# An Acidic Ridge Beside a Greasy Helix: Antibody Variants on a Bacillota Protein Domain

## The chemical problem of the site

The target is a large polyvalent protein-associated domain-containing protein from Bacillota, and the sequence shown may be only one domain of it. The site asks a binder to satisfy two unlike surfaces at once. One is strongly acidic: Glu55, Glu85, Asp87, Asp88, Asp95, Asp97 and Glu99 crowd the strands and loops. The other is a helix exposing Phe58, Ala59, Phe61, Gly62 and Ile63, which gives way to polar and basic residues at Asn66, Lys69 and Arg70. Burying the apolar patch without leaving charges unanswered is the difficulty.

The binder is an antibody Fv. Its residues carry the prefixes H: (heavy chain) and L: (light chain); residues without a prefix belong to the target. Numbering runs sequentially along each chain and follows no antibody scheme. Every structure and every binding outcome below is computed, not measured, and awaits experimental confirmation.

Target sequence: MLKMLIRMDEKKITEEKTYKLESVYRTLDNLFAKYGLVRMEDASGARVYRDSGNENDFAYFGIITNGLKRQTWFMDNALEWVFYESDDFLDDPNDFDEEDFLKHYREKMAMRA

Starting design: VH: EVQLQESGPSLVKPSQTLSLTCSVTGDKKKSLFESWIRKFPGNKLEYMGYISGDDQAKYHPSLKSRISITRDTSKNQYYLQLNSVTTEDTATYYCARRMRIYWGQGTSVTVSS VL: DIVLTQSPATLSVTPGDSVSLSCRASQSIYDVVHWYQQKSHESPRLLIKYAAYDLSGIPSRFSGSGSGTDFTLSINSVETEDFGMYFCQQSYPGPRTFGGGTKLEIK

Co-folded model of the target and the binder:
């Protein structure tokens, strides 16, 4: 199973007023829905998008990732961005490998500066 | 740690069926994607096909008429059958999980009379 | 099928050299390209995914770059354990395909 967790810095977005919080999350929801990736409920309140069992879902997460890492509205205002990979078809939290995409791509941006 | 091991004959005669087994050991559950890849003499890699969580198999178009990929989740085993082999099917055969992260050790198969 | 063309076919270097391996796609692959290393008598190992995402447990001397149709695997200061075959792979669109490989060998 594949899933991607995103949490925006909601306090920062609301206080700075550059973007509407609802529009930010609607943009994310629409982006993942475009590729058929399923939004899940998460106990933490974060946005979680899982694979749909489609053969191309790994590539779809890649397309989304390569798009989001270039977006200032996302990279400046994200709080968490984590990719989870599991061997199992079932959603077992003990079977996931975790990758902190936010830390990785922020470090890449800093190296270019 | 998940480990994959291919097993089967190392020598097969032309026109016969090549049958290989991939055995998975370690901390494992049902895999969402189990793939077969082969490496020809001269280091060319070919993605042969995979089986998904819904037991749907997809094959490279050049092999579709003579390949079968199946699994037995109760045994943690995955199977490759390649019908009507020729000397051009001589290769090292690998099973892989998550489409690319976990590869078996490979098994060398020679097709010769 | 998407054709991935890797160059050079063979790269002869001395340990400590820095090198770049090229992978060119026959059409846009949305930067969804992955790099594998295969040493002699070993299974392939994933080094880089999504063109430039560095995987945990892979030495920091390996990095990926590129976009569109042109992708590069870079190795800063080659070590003796790095000799072997390197493959790029695409997973979308169409059937998954591999490049022809680059052999990294000692000079």
């Amino acid at each position: 199973m594949l899933k991607m967790l995103i949490r925006m810095d909601e306090k920062k977005i609301t206080e700075e007023k550059t973007y509407k919080l609802e529009s930010v999350y609607r943009t994310l929801d629409n982006l993942f829905a475009k590729y058929g990736l399923v939004r899940m409920e998460d106990a933490s309140g974060a946005r979680v998008y899982r694979d749909s069992g489609n053969e191309n879902d790994f590539a779809y997460f890649g397309i989304i990732t390569n798009g989001l890492k270039r977006q200032t509205w996302f990279m400046d205002n994200a709080l968490e961005w984590v990719f989870y990979e599991s061997d199992d078809f079932l959603d077992d939290p003990n079977d996931f490998d975790e990758e902190d995409f936010l830390k990785h791509y922020r470090e890449k941006m800093a190296m270019r500066a | 740690e998940v480990q994959l091991q291919e097993s089967g004959p190392s020598l097969v005669k032309p026109s016969q069926t090549l049958s290989l087994t991939c055995s998975v050991t370690g901390d494992k559950k049902k895999s969402l994607f189990e793939s077969w890849i082969r490496k020809f003499p001269g280091n060319k890699l070919e993605y042969m096909g995979y089986i998904s969580g819904d037991d749907q198999a997809k094959y490279h178009p050049s092999l579709k008429s003579r390949i079968s990929i199946t699994r037995d989740t109760s045994k943690n085993q995955y199977y490759l059958q390649l019908n009507s082999v020729t000397t051009e099917d001589t290769a090292t055969y690998y099973c892989a999980r998550r489409m690319r992260i976990y590869w078996g050790q490979g098994t060398s198969v020679t097709v010769s009379s | 099928d998407i054709v991935l063309t890797q160059s050079p076919a063979t790269l002869s270097v001395t340990p400590g050299d820095s090198v770049s391996l090229s992978c060119r796609a026959s059409q846009s692959i949305y930067d969804v390209v992955h790099w594998y290393q295969q040493k002699s008598h070993e299974s392939p190992r994933l080094l880089i995914k999504y063109a430039a995402y560095d995987l945990s447990g892979i030495p920091s001397r390996f990095s990926g770059s590129g976009s569109g149709t042109d992708f590069t695997l870079s190795i800063n200061s080659v070590e003796t354990e790095d000799f072997g075959m390197y493959f790029c792979q695409q997973s979308y669109p169409g059937p998954r395909t591999f490049g022809g490989g680059t052999k990294l060998e000692i000079k």

In the starting model, the heavy chain faces the acidic ridge with H:Arg98 and H:Arg100, while the light chain covers the helix with L:Tyr30, L:Val32, L:Tyr50 and L:Tyr92. This design is the first incumbent.

## The light chain over the helix and its basic end

The first variant carries L:His34Val. L:His34 lies in CDR-L1 and packs on Phe58. Predicted affinity is essentially unchanged, and the incumbent stays. L:Val34 still packs on Phe58, although the backbone hydrogen bond from L:Tyr30 to Asn66 disappears. Presumably either side chain offers enough apolar surface to cover the phenylalanine.

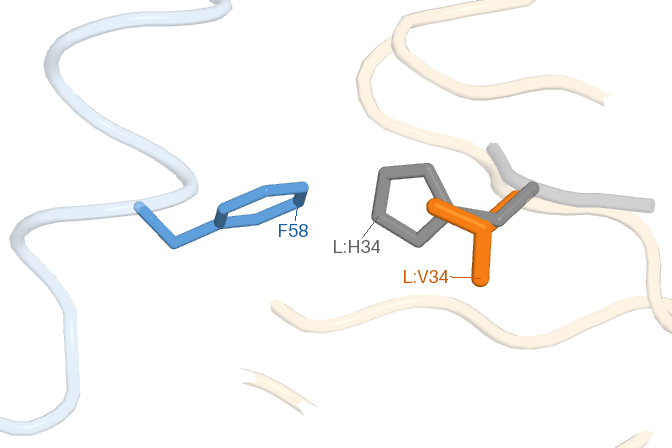
L:His34Val beside target residue Phe58, with the old side chain in gray, the new one in orange and the target residue in blue. Dashes in these pictures mark polar contacts in a single prediction; some don't hold up in repeat predictions, and the text doesn't count them.

Also in CDR-L1, L:Tyr30Asp replaces a large aromatic residue with a small acid. L:Tyr30 packs on Ile63, and its backbone hydrogen-bonds to Asn66. The variant is more likely to bind, by the model, and becomes the incumbent. L:Asp30 keeps both listed contacts, so these don't explain the gain. A negative charge near the basic end of the helix may be favorable, but that is an inference from charge alone.

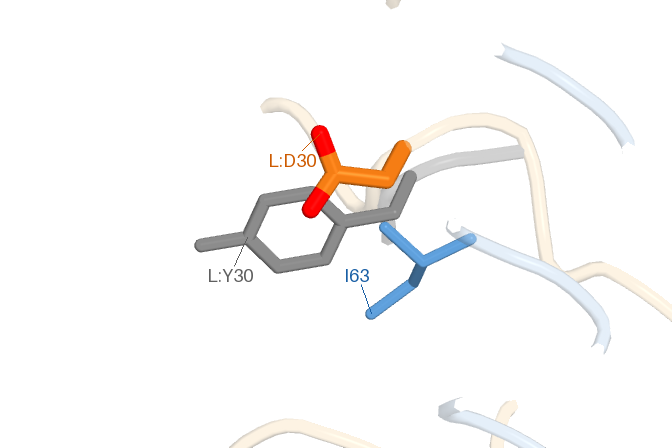
L:Tyr30Asp beside target residue Ile63.

The substitution L:Ala52Asp sits in CDR-L2, where the backbone of L:Ala52 hydrogen-bonds to Lys108 and the methyl side chain offers little else. Predicted affinity is higher, and this variant is the new incumbent. L:Asp52 forms a salt bridge with Lys69 and a hydrogen bond with Tyr105, while its backbone now bonds to His104. The likely reason is charge: an acid here answers a lysine that the alanine left unpaired.

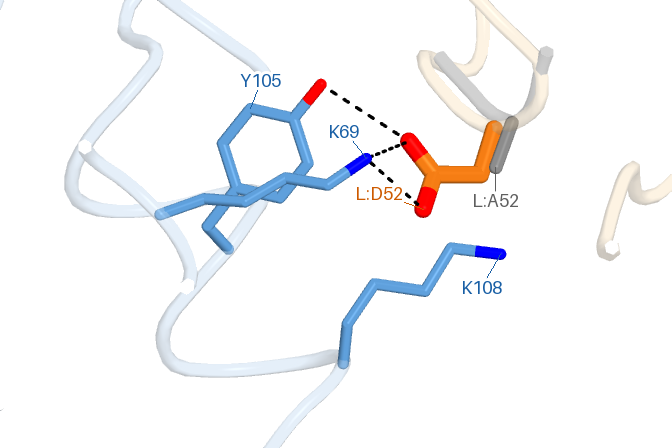
L:Ala52Asp with target residues Lys69, Tyr105 and Lys108.

## CDR-H3 between the strands and the helix

Three substitutions arrive together in H:Arg98Tyr + H:Arg100His + L:Tyr50Asn. In the incumbent, the side chain of H:Arg98 hydrogen-bonds to the backbone of Ser86. H:Arg100 packs on Phe58 and Glu85 and forms salt bridges with Glu85 and Asp97. L:Tyr50, in CDR-L2, packs on Phe58, Phe61, Gly62 and Phe101, and its side chain hydrogen-bonds to the backbone of Phe58.

This variant is far less likely to bind, by the model, so the incumbent is retained. H:Tyr98 only grazes Glu55, and H:His100 finds no lasting contact. L:Asn50 packs on Gly62 alone, with hydrogen bonds to Asn66 and the backbone of Gly62. Lost positive charge and lost aromatic surface could both contribute, but the combination cannot apportion the damage.

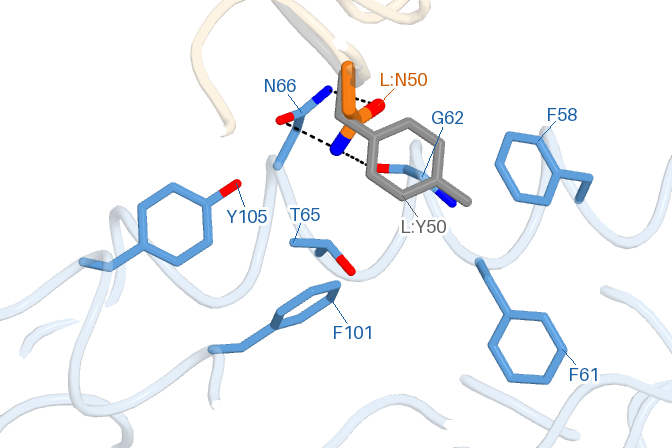
L:Tyr50Asn with target residues Phe58, Phe61, Gly62, Thr65, Asn66, Phe101 and Tyr105.

H:Met99His changes the residue between those two arginines. H:Met99 has no lasting contact with the target. The model expects no real change in binding, and the incumbent stands. H:His99 does pack on Phe58, but the salt bridge between H:Lys28 and Asp95 is lost. The new aromatic contact may simply be offset by that loss.

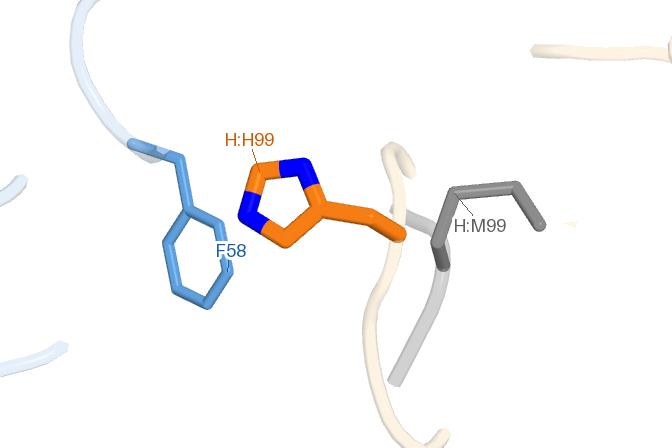
H:Met99His beside target residue Phe58.

## The acidic loops facing CDR-H1 and CDR-H2

H:Leu32Tyr + H:Gly53Tyr adds two aromatic residues to the heavy chain. H:Leu32, in CDR-H1, packs on Asp88 and Phe89 and shares a backbone-to-backbone hydrogen bond with Asp87. H:Gly53, in CDR-H2, scarcely meets Phe89.

The pair is expected to help binding, and the variant becomes the incumbent. H:Tyr32 packs on Asp51, Asp88 and Phe89 and hydrogen-bonds to Asp51; H:Tyr53 packs on Gly53 and Phe89 of the target. Tyrosine plausibly suits this region because its ring can cover Phe89 while its hydroxyl serves an acidic neighbor. How the benefit divides between the two is unknown.

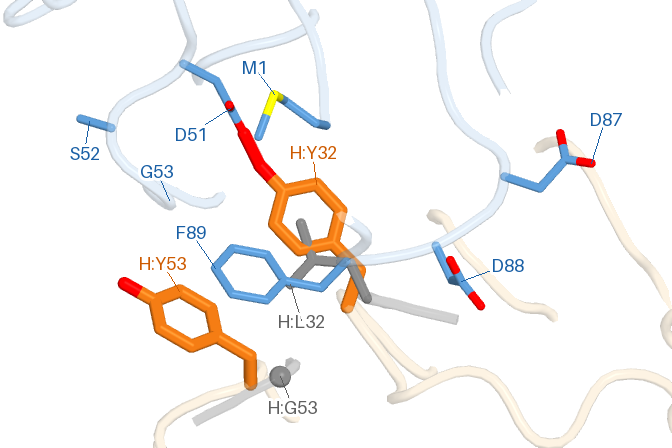
H:Leu32Tyr + H:Gly53Tyr with target residues Met1, Asp51, Ser52, Gly53, Asp87, Asp88 and Phe89.

The same CDR-H1 position changes again in H:Tyr32His + L:Asp30Val + L:Tyr53Trp. The incumbent's H:Tyr32 has the contacts just described, and L:Asp30 packs on Ile63 with a backbone hydrogen bond to Asn66. L:Tyr53, in CDR-L2, packs on Glu99, Phe101, His104 and Tyr105.

Predicted affinity is much lower, and the incumbent holds its place. H:His32 packs only on Asp87 and Asp88, L:Val30 only on Ile63. L:Trp53 reaches Thr65, Phe101 and Tyr105, with a hydrogen bond to Tyr105, but leaves Glu99 and His104. The salt bridge from H:Arg98 to Asp87 goes too. Reduced polar pairing is a reasonable suspect, though no single substitution can be blamed.

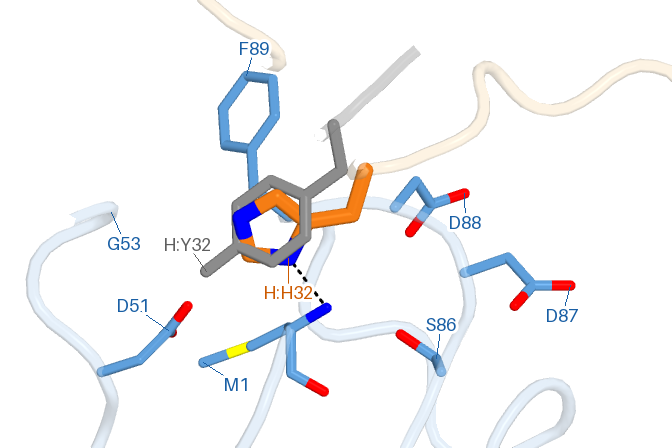
H:Tyr32His with target residues Met1, Asp51, Gly53, Ser86, Asp87, Asp88 and Phe89.

## The light-chain edge near Glu99 and the helix face

In CDR-L2, L:Leu55Phe enlarges a side chain that only brushes Glu99. By the model, binding is neither helped nor hurt, and the incumbent remains. L:Phe55 makes equally slight contact with Glu85 and Glu99. A bigger apolar ring probably has little to gain beside two acids.

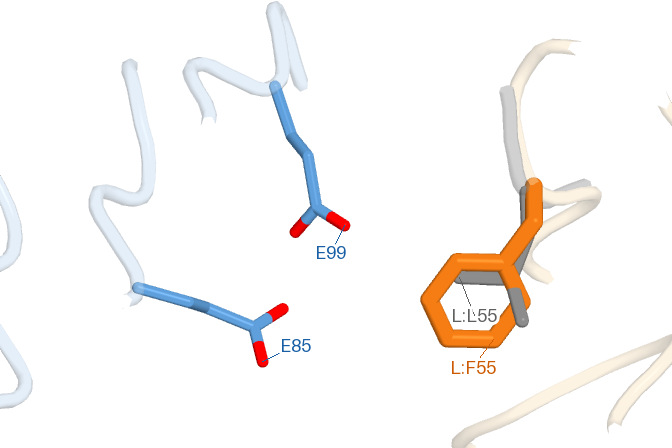
L:Leu55Phe with target residues Glu85 and Glu99.

L:Tyr92Leu, in CDR-L3, alters a residue that packs on Asn56, Ala59, Tyr60 and Ile63. Predicted affinity stays about level, and the incumbent is kept. L:Leu92 packs on Ile63 only, while neighboring L:Pro93 picks up Asn56 and Tyr60. That compensation may explain why losing the ring costs so little.

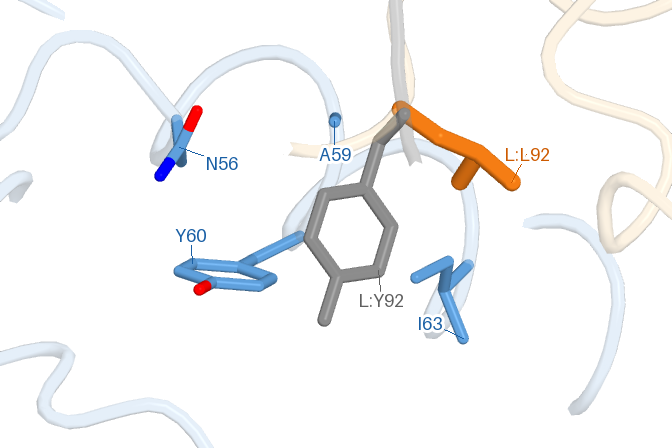
L:Tyr92Leu with target residues Asn56, Ala59, Tyr60 and Ile63.

Another combination, H:Met99His + L:Asp31Asn + L:Ser91Gly, spans both chains. H:Met99 still lacks a lasting contact. L:Asp31 packs on Asn66, forms a salt bridge with Arg70, and hydrogen-bonds to Asn66 through its backbone. L:Ser91 merely skims Asn56 and Ala59.

This variant is more likely to bind, by the model, and takes over as the incumbent. H:His99 packs on Leu2 and Phe58. L:Asn31 gives up the bridge to Arg70 but packs on Gly62 and Asn66, its side chain hydrogen-bonding to the backbone of Gly62. L:Gly91 has no lasting contact. A neutral amide may suit the exposed helix backbone, yet the gain belongs to the set. H:Met99His made no difference alone in an earlier background, and the other two are not isolated.

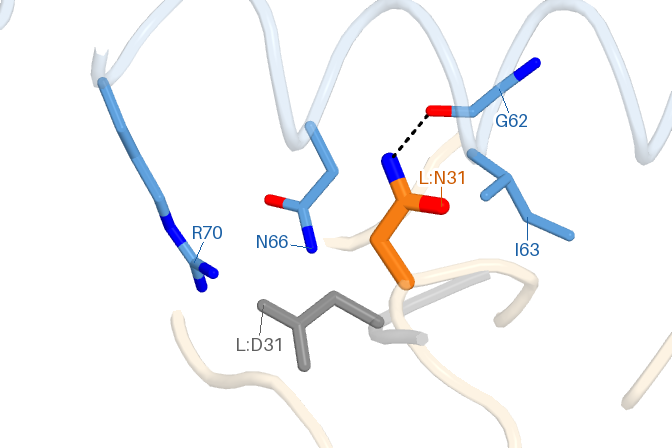
L:Asp31Asn with target residues Gly62, Ile63, Asn66 and Arg70.

## Around Glu55 and the start of the helix

L:Gly94His places a ring in CDR-L3 where glycine makes no lasting contact. Predicted affinity barely moves, so the incumbent stays. L:His94 just grazes Glu55. L:Arg96 gains a salt bridge with Glu55, but L:Tyr92 no longer packs on Ile63, nor H:Tyr53 on the target's Gly53. These gains and losses may roughly cancel.

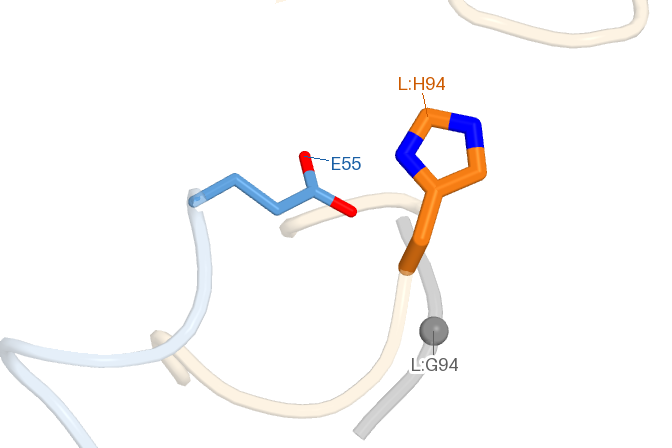
L:Gly94His beside target residue Glu55.

On the other side of the same acid, H:Lys58Arg exchanges one basic residue for another in CDR-H2. H:Lys58 forms a salt bridge with Glu55. The model sees no meaningful difference, and the incumbent is unchanged. H:Arg58 makes no lasting contact at all, which suggests that this particular salt bridge contributes little to the predicted binding.

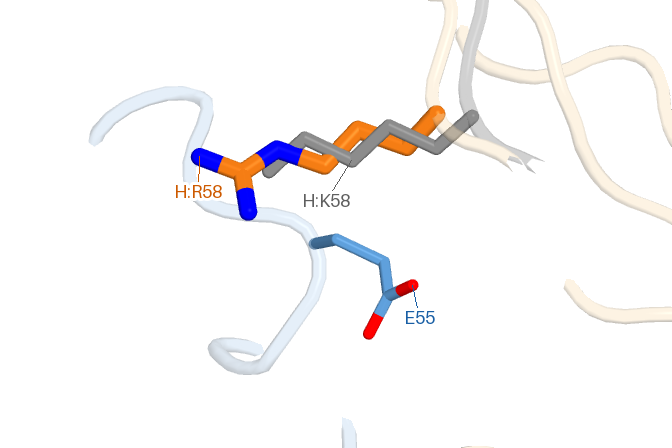
H:Lys58Arg beside target residue Glu55.

L:Tyr92Phe removes only a hydroxyl from the CDR-L3 residue that packs on Asn56, Ala59, Tyr60 and Ile63. Predicted affinity is again about equal, and the incumbent carries on. L:Phe92 packs on the same four residues. The hydroxyl seems dispensable, in keeping with the tolerance of leucine here.

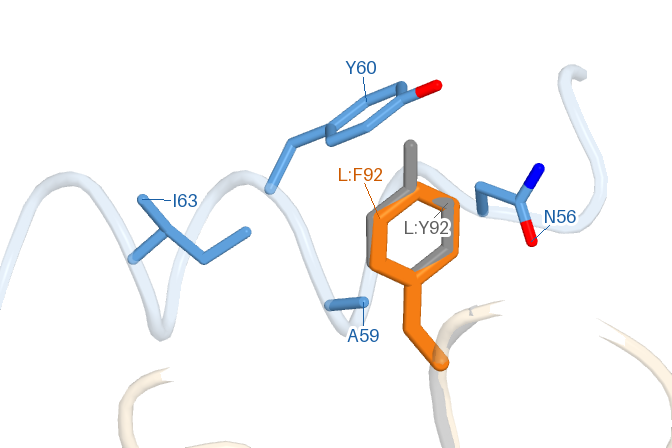
L:Tyr92Phe with target residues Asn56, Ala59, Tyr60 and Ile63.

## The heavy-chain rim and the Phe101 corner

H:Lys30Gln + H:Tyr50Phe trims polar character from CDR-H1 and CDR-H2. H:Lys30 lightly touches Asp87 and Asp88; H:Tyr50 packs on Glu55 and hydrogen-bonds to it. Binding is expected to be much the same, and the incumbent is retained. H:Gln30 packs on Phe89, while H:Phe50 keeps its packing on Glu55 without the hydrogen bond. New packing may offset lost polarity, although opposing effects within the pair could be hidden.

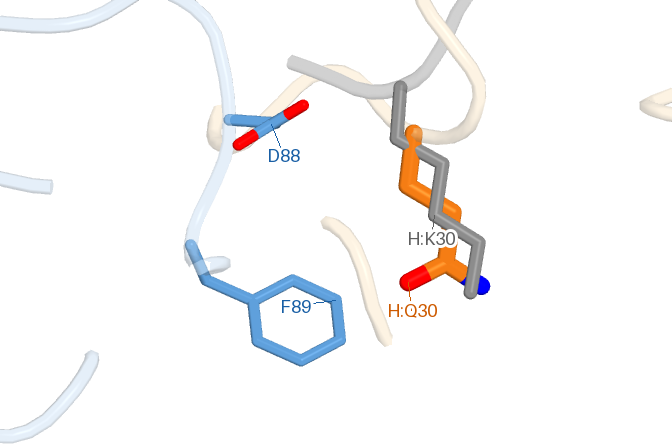
H:Lys30Gln with target residues Asp88 and Phe89.

L:Tyr53Thr shortens the CDR-L2 residue that packs on Glu99, Phe101, His104 and Tyr105. The substitution is expected to hurt binding, and the incumbent is not replaced. L:Thr53 packs on Phe101 and hydrogen-bonds to Tyr105, but its contacts with Glu99 and His104 are gone. The small side chain probably covers too little of this corner.

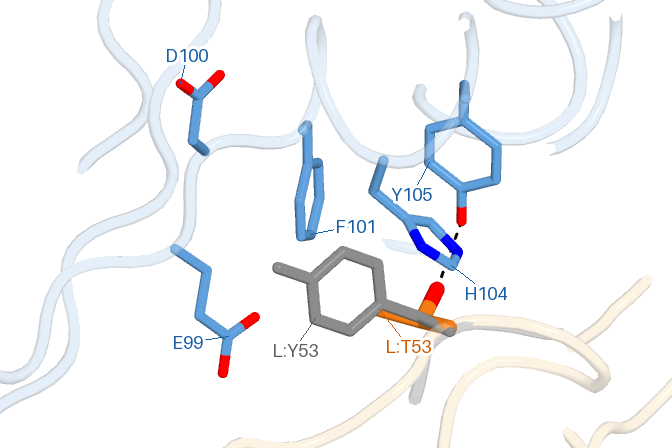
L:Tyr53Thr with target residues Glu99, Asp100, Phe101, His104 and Tyr105.

## The assembled interface

The best design overall is therefore the variant that introduced H:Met99His + L:Asp31Asn + L:Ser91Gly, which also carries L:Tyr30Asp, L:Ala52Asp and H:Leu32Tyr + H:Gly53Tyr. Its predicted affinity is far higher than that of the starting design, and its interface is modelled with confidence.

Final design: VH: EVQLQESGPSLVKPSQTLSLTCSVTGDKKKSYFESWIRKFPGNKLEYMGYISYDDQAKYHPSLKSRISITRDTSKNQYYLQLNSVTTEDTATYYCARRHRIYWGQGTSVTVSS VL: DIVLTQSPATLSVTPGDSVSLSCRASQSIDNVVHWYQQKSHESPRLLIKYADYDLSGIPSRFSGSGSGTDFTLSINSVETEDFGMYFCQQGYPGPRTFGGGTKLEIK

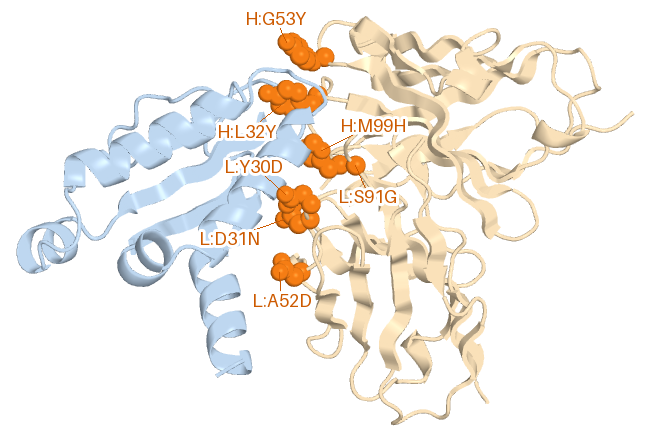
The whole final complex, with the target in pale blue, the binder in pale orange and the side chains that differ from the start as orange spheres.

## What this target wants from a binder

The predictions favor a division of labor. Toward the basic end of the helix, the light chain does well with small acids: L:Asp30 near Asn66, and L:Asp52 paired with Lys69 and Tyr105. Each of these improves the prediction alone. Acid is not a blanket rule, since L:Asn31 sits in the best design without the bridge to Arg70, though its own share is unresolved.

At the Phe101 corner, tyrosine at L:53 is the side chain to keep. Threonine is predicted to be worse there, and tryptophan appears only in a combination that fares badly. L:Tyr50 and the arginines at H:98 and H:100 merit caution for a similar reason: replacing all three together is predicted to be very costly, but their separate roles remain open.

Against the acidic loops, tyrosines at H:32 and H:53 are favored as a pair, combining cover for Phe89 with polar contact. Histidine at H:32 is best avoided on present evidence, with the doubt that it came alongside other changes.

Other positions look forgiving. L:34 accepts histidine or valine over Phe58, L:92 accepts tyrosine, phenylalanine or leucine over the helix, and H:58 accepts lysine or arginine near Glu55. Enlarging L:55 or L:94 brings no predicted benefit. The broader lesson is to match charge where a partner is within reach, keep broad aromatic cover at the Phe101 corner, and not assume that every added contact improves binding.